An exposed β-strand poses a mixed chemical problem. Its backbone offers hydrogen bonds to a partner strand, while its side chains may be oily at one position and charged at the next. The site on this molecular chaperone from Aquitalea is such a strand, with leucine and isoleucine alternating with glutamine and arginine.

The target sequence, which may be one domain of the protein: MKAIISYFTLISIAGWVVPANADTSINGTRIIYPADKKEITFTVNNNGKKASLIQSWVDEGNPKDTPDNTTAPFILTPPISIIAPEKSQNIRVRYTGEIKLPTEKESLFWVNVLEIPQNIDAPNQLRIGLRTRIKFFFRPENLPIKPEDINKKLSWHIEKKTGNGKWVTSVKNNSPYYVTFSEINIKTKEINGMVDLAPQNSMIAPNSSTEYELKPYKSESKQGINFSIINDYGGQSSFTANTEE

The starting design, a 68-residue minibinder: MIRVRVEPGKKKDGIYTPTVYINFPDGGEYILLIRAISSPKDQIVYFKAASGKILRLRITSDSVEVEQ

The predicted pose of the binder on its target:
């Protein structure tokens, strides 16, 4: 399989702007694999008017990895398929067990779906291939807390750094789950601020800590640490934690 | 908040191949693999994600700019 670089042709007319849609999409924004399941499925939709050729694989965290290089312990069936216009393909995912994964915490992977550009004879000035990459959590059974209680396992500390006077917050994820923040706003007597969350810094691994700089922000929120996390369904769950300790 | 990062490509034999990373707050990532051939005019492309969010990209023979 050669690497498919890109294909997604959009028609542009001088002086006109034509809207375009991504032809393929995955149902959902994250995938949970319960460790006690022999397999799971996810669905790829072709929302376009032409057949789409797709390739699917799992990577371990490096988006530069290719389907040929991945060592993730999952088999996807089918790994390559053609989806008719306005139809869907279910893709089965099976844990192979060739690498033993932790039983006490989640393991993180990513599912990839690449729409492979079909070769065409017409001259094109622009082609766009689409690779969709979403988080994939291998979740052991019998973890000591339920996912909906993750907020109770976050420990927060707020301090002013002595060297530069900047306020920071540190958070320890004491849960066995990966935690992705969508919002962190902190209001105390001494500070009213927010964290500038980016994709690279918004997720905390199980039993891990991170530190965030607080930027000034006038919040209408309650006193305390006001935060939202992305739940299993891709929605936001919002909480307030006390600033003690 | 949607975050966009452009990884500049190199222009080789009149073909420009940048990569655009689009990250959504829920952790989803789209990677646009672009192949652009020299053109006398910029092309504006709308990318509509499955969430319904729309991004506007201005693509030339040697650059990609995100417009909102």
């Amino acid at each position: 399989m050669k690497a498919i670089i890109s294909y997604f042709t959009l028609i542009s007319i001088a002086g006109w702007v034509v809207p375009a849609n991504a032809d393929t999409s995955i149902n959902g924004t994250r995938i949970i694999y319960p460790a006690d399941k022999k397999e799971i499925t996810f669905t790829v939709n072709n929302n376009g008017k032409k057949a789409s050729l797709i390739q699917s694989w799992v990577d371990e965290g490096n988006p530069k990895d290719t389907p040929d290089n991945t060592t993730a312990p999952f088999i996807l069936t089918p790994p390559i398929s053609i989806i008719a216009p306005e139809k869907s393909q279910n893709i089965r995912v099976r844990y192979t067990g060739e690498i033993k994964l932790p039983t006490e915490k989640e393991s993180l992977f990513w599912v990839n779906v690449l729409e492979i550009p079909q070769n065409i004879d017409a001259p094109n000035q622009l082609r766009i291939g689409l690779r969709t990459r979403i988080k994939f959590f291998f979740r052991p059974e019998n973890l000591p807390i339920k996912p909906e209680d993750i907020n109770k396992k976050l420990s927060w500390h707020i301090e002013k750094k002595t060297g530069n006077g900047k306020w920071v917050t540190s958070v320890k994820n004491n849960s066995p789950y990966y935690v992705t923040f969508s919002e962190i706003n902190i209001k105390t007597k001494e500070i009213n601020g927010m964290v500038d969350l980016a994709p690279q810094n918004s997720m905390i691994a199980p039993n891990s800590s991170t530190e965030y700089e607080l930027k000034p922000y006038k919040s209408e929120s309650k006193q305390g640490i006001n935060f939202s996390i992305i739940n299993d369904y891709g929605g936001q769950s919002s909480f307030t934690a006390n600033t003690e300790e | 908040m949607i975050r966009v990062r452009v990884e500049p490509g190199k222009k080789k034999d009149g073909i420009y191949t940048p990569t655009v990373y689009i990250n959504f707050p829920d952790g989803g990532e789209y990677i646009l693999l672009i192949r652009a051939i020299s053109s006398p005019k910029d092309q504006i492309v709308y990318f509509k994600a499955a969430s319904g969010k729309i991004l506007r990209l201005r693509i030339t023979s040697d650059s990609v700019e995100v417009e909102q």

All structures and binding effects described here come from computational prediction, with no laboratory measurement behind them.

The binder's third strand, from Glu29 to Ile37, pairs antiparallel with the target's strand from Arg133 to Gln125. Each variant changes the binder and is compared with the reference, the best design so far, which at first is the starting design.

## Position 30

Changing tyrosine 30 to phenylalanine is predicted to be harmless. Both rings rest against the target's Leu130 and Thr132, and phenylalanine also reaches its Ser6. The pose shifts, and the binder's Ile37 and Phe47 lose packing contacts. The hydroxyl seems dispensable, but removing it brings no net gain, so the reference stays.

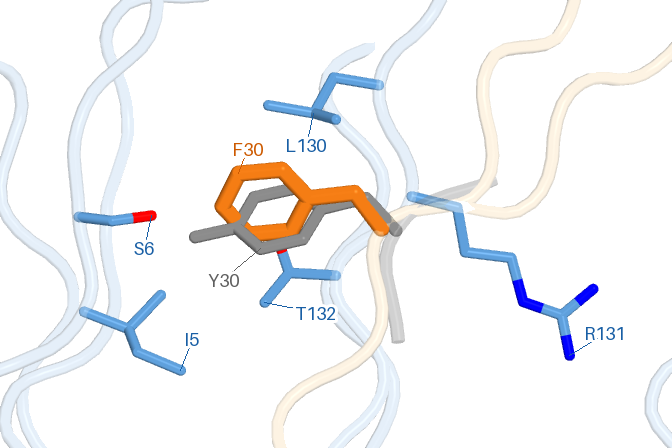
Tyrosine 30 to phenylalanine, with the old side chain in gray, the new one in orange, and target residues including Ser6, Leu130 and Thr132 in blue. Here and below, any dashes link polar atoms that lie close in one sampled model; the description keeps to bonds found in a majority of the models.

## Position 32

The variant changing leucine 32 to serine scores far below the reference. Leucine sits midway along the pairing strand, against the target's Ile128, and with serine the binder can no longer be placed reliably. A small polar side chain is probably a poor partner for that hydrophobic surface. Leucine stays.

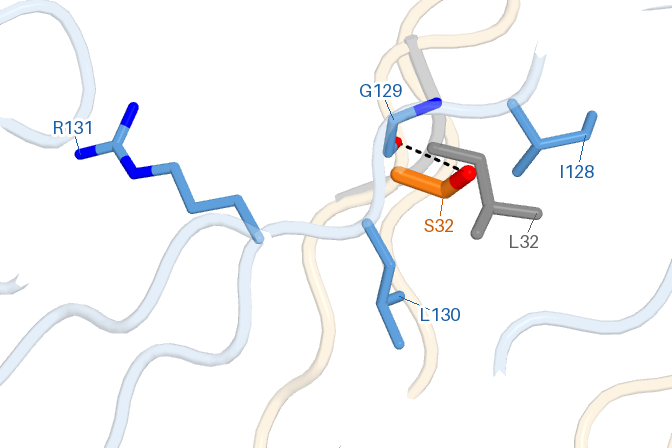
Leucine 32 to serine, beside the target's Ile128, Gly129, Leu130 and Arg131.

## Position 46

Changing tyrosine 46 to threonine makes little predicted difference and is not kept. From the binder's fourth strand, tyrosine only grazes the target's Pro19 and Ala20, and threonine still brushes Ala20. Although the pose shifts, the ring appears to contribute little.

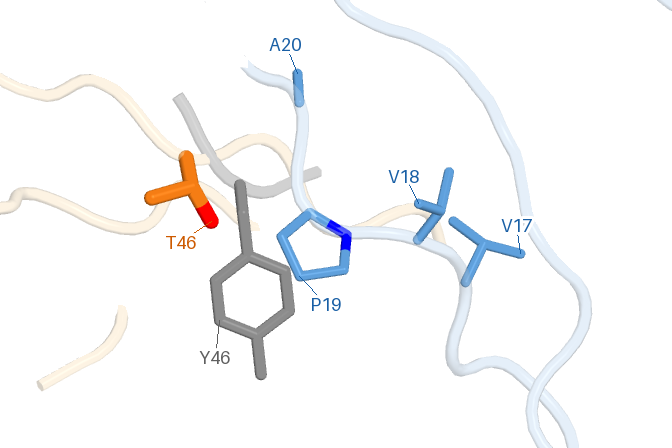
Tyrosine 46 to threonine, near the target's Val17, Val18, Pro19 and Ala20.

## Positions 21 and 29

Together, tyrosine 21 to aspartate and glutamate 29 to aspartate are predicted to be very harmful. In the reference, Glu29 pairs with the backbone of the target's Arg133 and forms a salt bridge with its side chain, while Tyr21, on the second strand, has no consistent target contact.

The variant yields no dependable pose and is dropped. A shorter acid might reach the arginine less well, or losing the tyrosine might unsettle the binder's fold, but the two effects cannot be separated.

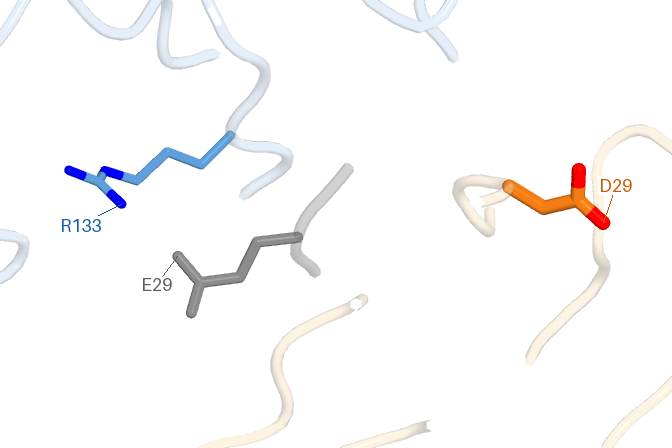
Glutamate 29 to aspartate beside the target's Arg133, with the variant overlaid on the reference pose.

## Position 38

Changing serine 38 to asparagine is predicted to be helpful. In the loop just past the pairing strand, serine makes no lasting contact, whereas asparagine hydrogen-bonds to the backbone of the target's Pro123. Its longer amide side chain plausibly spans a gap that serine cannot. Although the binder's Phe47 loses contact with the target's Ala22, this variant becomes the reference.

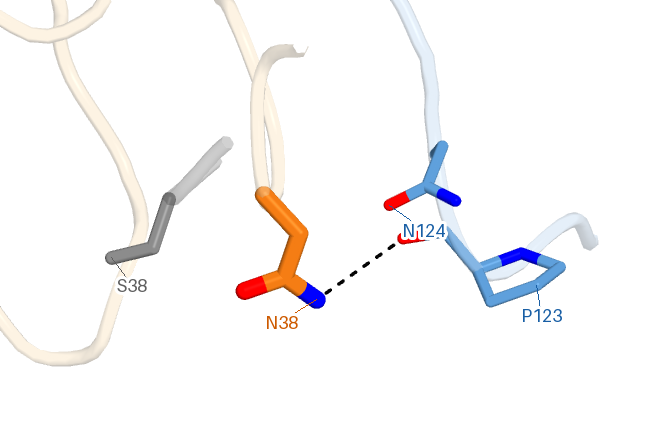
Serine 38 to asparagine, next to the target's Pro123 and Asn124.

## Position 38 again

With asparagine 38 changed to isoleucine, the design scores below the reference. The hydrogen bond to the target's Pro123 disappears, leaving only a glancing contact with its Asn124. Isoleucine has no side-chain donor, which supports the idea that this bond is what favors asparagine. Asn38 is retained.

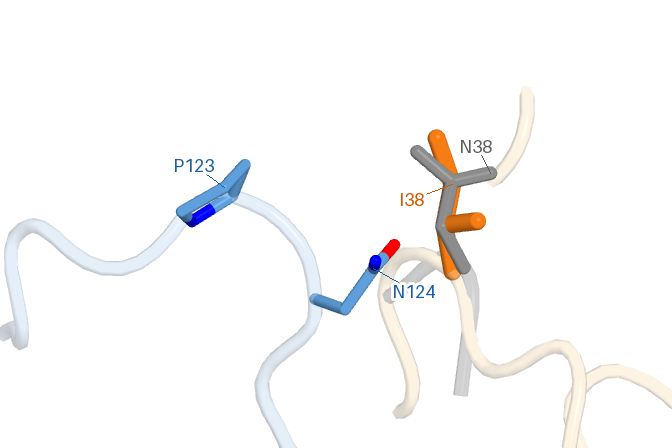
Asparagine 38 to isoleucine, with the target's Pro123 and Asn124.

## Positions 34 and 59

A variant combining isoleucine 34 to lysine with isoleucine 59 to methionine scores far below the reference. Ile34, on the pairing strand, lightly touches the target's Leu126, Arg127 and Ile128, and Ile59, on the fifth strand, leans on that same leucine. After the changes, no reliable pose emerges. A charge beside hydrophobic residues is a plausible cause, though methionine may share the blame. Neither change is kept.

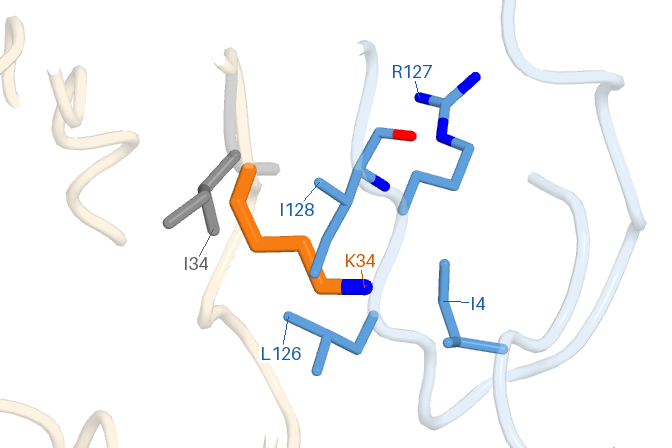
Isoleucine 34 to lysine, overlaid on the reference pose near the target's Leu126, Arg127 and Ile128.

## Position 43

Shortening glutamine 43 to serine is predicted to be harmless. Glutamine reaches from the fourth strand to lie against the target's Leu126, which serine only skims. That packing seems to matter little on its own, and the reference is unchanged.

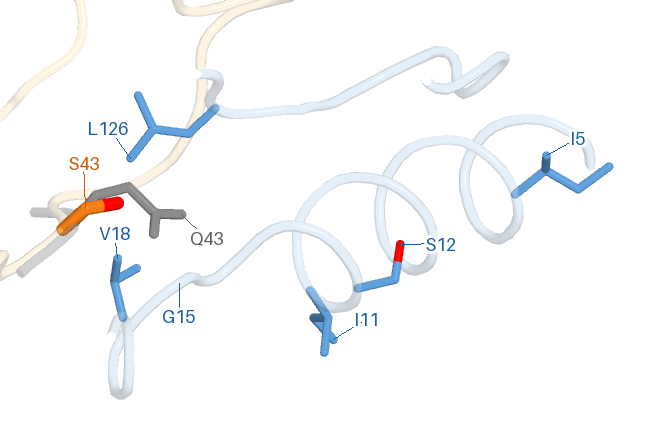
Glutamine 43 to serine, among target residues including Ile11, Val18 and Leu126.

## Positions 35 and 47

Changing arginine 35 to tyrosine along with phenylalanine 47 to tryptophan leaves the design about level with the reference. Tyr35 preserves the backbone pairing with the target's Arg127 and replaces a close approach of positive charges with packing. On the fourth strand, Phe47 rests on the target's Leu130, while tryptophan only brushes it and the target's Tyr7 and Phe8. A gain and a loss may cancel, or both changes may be neutral. Neither is carried forward.

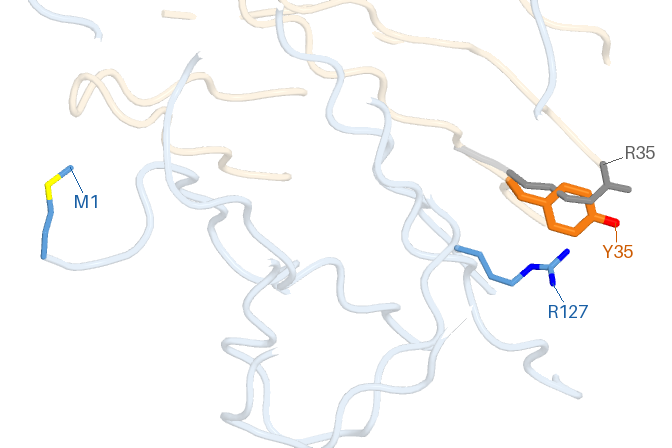
Arginine 35 to tyrosine, with the target's Met1 and Arg127.

## Position 42

The change of aspartate 42 to asparagine is predicted to be neutral. This loop residue grazes the target's Ala14 before the change, and its Ile13 as well afterward. The negative charge has no evident partner on the target, which may be why removing it matters so little. The reference stands.

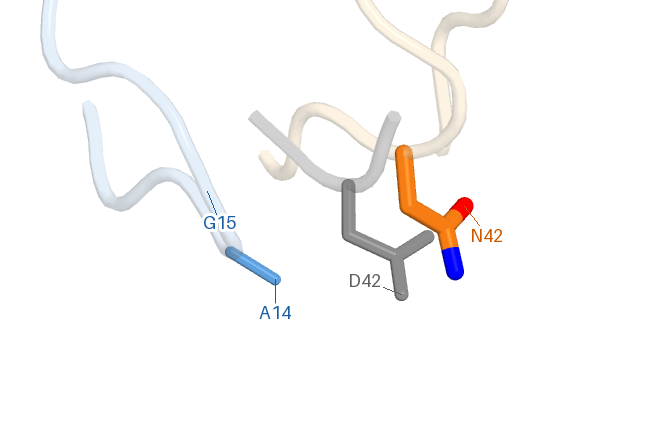
Aspartate 42 to asparagine, near the target's Ala14 and Gly15.

## Position 34 alone

Changing isoleucine 34 to arginine is predicted to be very harmful. Isoleucine's light contacts with the target's Leu126, Arg127 and Ile128 give way to an uncertain pose. As with the lysine-containing variant, a long positive side chain probably fits badly beside oily residues and another positive charge. Isoleucine stays, a reminder that light contact need not mean freedom to substitute.

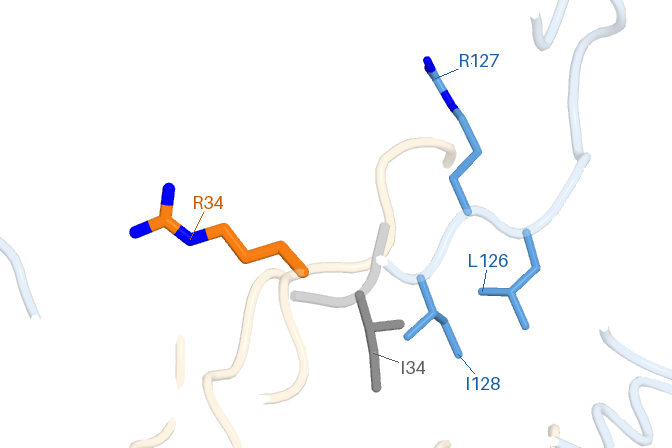
Isoleucine 34 to arginine, superimposed on the reference pose by the target's Leu126, Arg127 and Ile128.

## Position 39

The variant changing serine 39 to leucine scores far above the reference. Serine has no regular target contact from this loop position, and leucine just reaches the target's Gln125 and Leu126. Such faint contacts do not explain so large a gain, though leucine might add hydrophobic cover or influence the loop's shape. The new reference carries both Asn38 and Leu39.

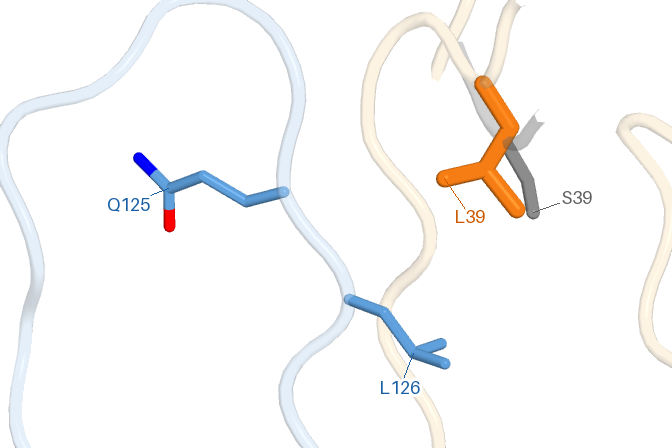
Serine 39 to leucine, beside the target's Gln125 and Leu126.

## Position 31

Changing isoleucine 31 to glutamine is predicted to be harmless. Both residues pair with the backbone of the target's Arg131 and pack against that residue. Elsewhere, the binder's Asp26 gains a hydrogen bond to the target's Thr29. Position 31 seems to work largely through its backbone, and the reference keeps isoleucine.

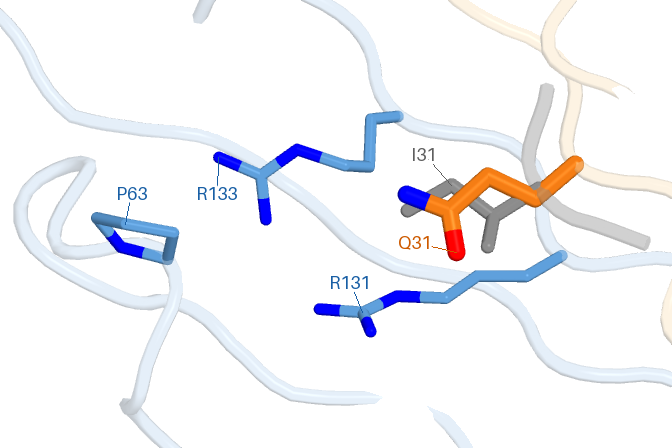
Isoleucine 31 to glutamine, with the target's Pro63, Arg131 and Arg133.

## Positions 30 and 37

Made together, tyrosine 30 to glutamine and isoleucine 37 to asparagine are predicted to be helpful. Gln30 keeps contact with the target's Leu130 but gives up its Thr132. At the strand's other end, Ile37 packs and pairs with the target's Gln125. Asn37 retains the pairing and extends it to the target's Asn124, hydrogen-bonds to its Asp121 and the backbone of its Ala122, and nestles against Ala122 and Pro123 in that loop.

The pose shifts. The binder's Arg35 now lies against the target's Asp121, its Asp26 trades the target's Thr29 and Arg30 for Lys135, and its Asn38 loses the bond to the target's Pro123. The new polar network is an appealing explanation, but neither change can be credited alone. Both enter the reference.

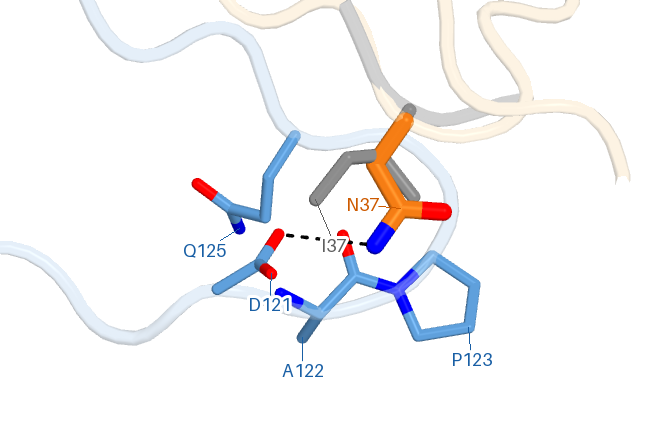
Isoleucine 37 to asparagine, with the target's Asp121, Ala122, Pro123 and Gln125.

## Position 37 alone

Returning asparagine 37 to isoleucine scores about the same as the reference. Isoleucine gives up the loop network, pairing and packing only with the target's Gln125, and the binder's Arg35 loses its salt bridge to the target's Asp121. In exchange, Asn38 regains its bond to the target's Pro123, and Leu39 and Gln43 meet the target's Val17.

The two arrangements appear comparable, which suggests that Gln30 contributes to the previous gain, although its contacts do not show how. Asn37 remains in the reference.

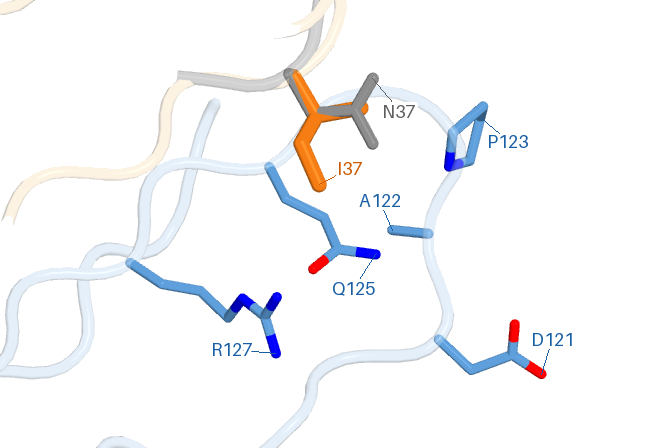
Asparagine 37 to isoleucine, near target residues including Asp121, Pro123 and Gln125.

## Position 32 again

Changing leucine 32 to asparagine is predicted to be harmful. Asparagine still contacts the target's Ile128, but the binder's Glu29 and Gln30 lose packing with the target's Arg133 and Leu130, respectively. New salt bridges from Asp26 to the target's Arg30 and Lys135 do not make up the difference. Taken with the serine variant, this suggests a need for hydrophobic bulk, and leucine is kept.

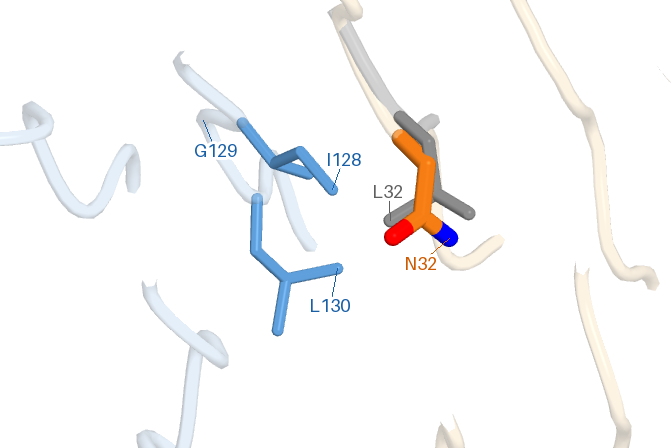
Leucine 32 to asparagine, beside the target's Ile128, Gly129 and Leu130.

## Position 40

The variant changing proline 40 to asparagine scores on a par with the reference. In this loop, proline's packing against the target's Asn124 is replaced by a backbone hydrogen bond to it, while Asn38 and Leu39 gain contacts with the target's Pro123 and Asn124. One set of interactions seems to stand in for another, and proline stays.

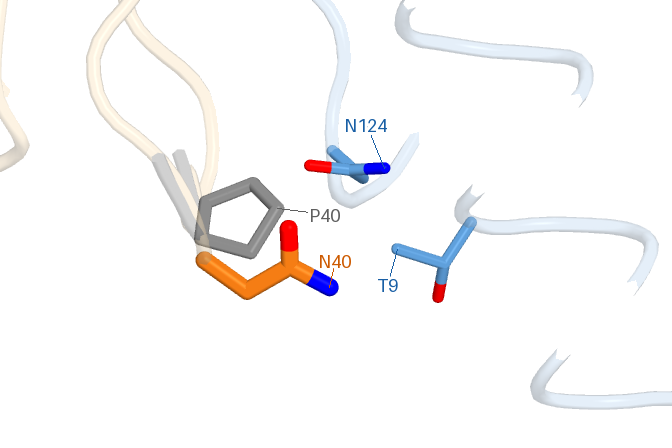
Proline 40 to asparagine, with the target's Thr9 and Asn124.

## What this target wants

The best design overall scores far above the start. It carries tyrosine 30 to glutamine, isoleucine 37 to asparagine, serine 38 to asparagine and serine 39 to leucine, and its interface is predicted with confidence.

Its sequence: MIRVRVEPGKKKDGIYTPTVYINFPDGGEQILLIRANNLPKDQIVYFKAASGKILRLRITSDSVEVEQ

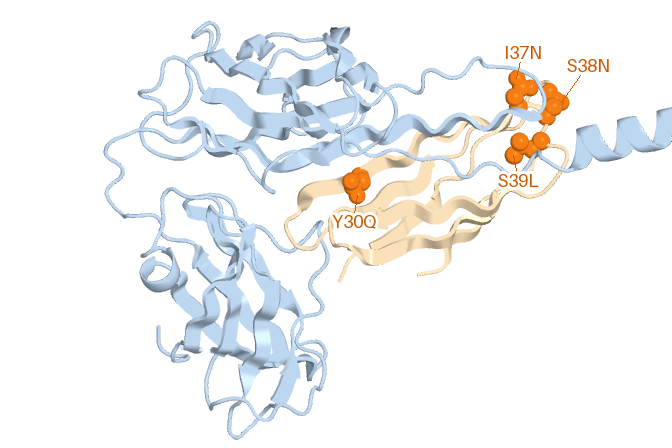
The whole final complex, with the target in pale blue, the binder in pale orange, and side chains that differ from the start as orange spheres.

The predictions favor a binder that pairs with the target's exposed strand through the backbones of positions 29, 31, 33, 35 and 37, and covers its oily side chains with hydrophobic ones. The binder's Leu32, Ile34 and Val45 meet the target's Ile128, Leu39 and Ile59 meet its Leu126, and Phe47 meets its Leu130. Salt bridges join the binder's Glu29 and Arg3 to the target's Arg133 and Asp196, though neither is tested in isolation.

In the loop after the strand, leucine is strongly favored over serine at 39. Asparagine is favored over serine or isoleucine at 38, even though its hydrogen bond is absent from the final pose. Glutamine appears to suit position 30, alongside either asparagine or isoleucine at 37, and positions 31, 40, 42, 43 and 46 tolerate the substitutions tried.

The predictions argue against small polar residues at 32, long positive side chains at 34, and aspartates at 21 and 29 together. Above all, they favor keeping the binder hydrophobic where it faces the target's Ile128.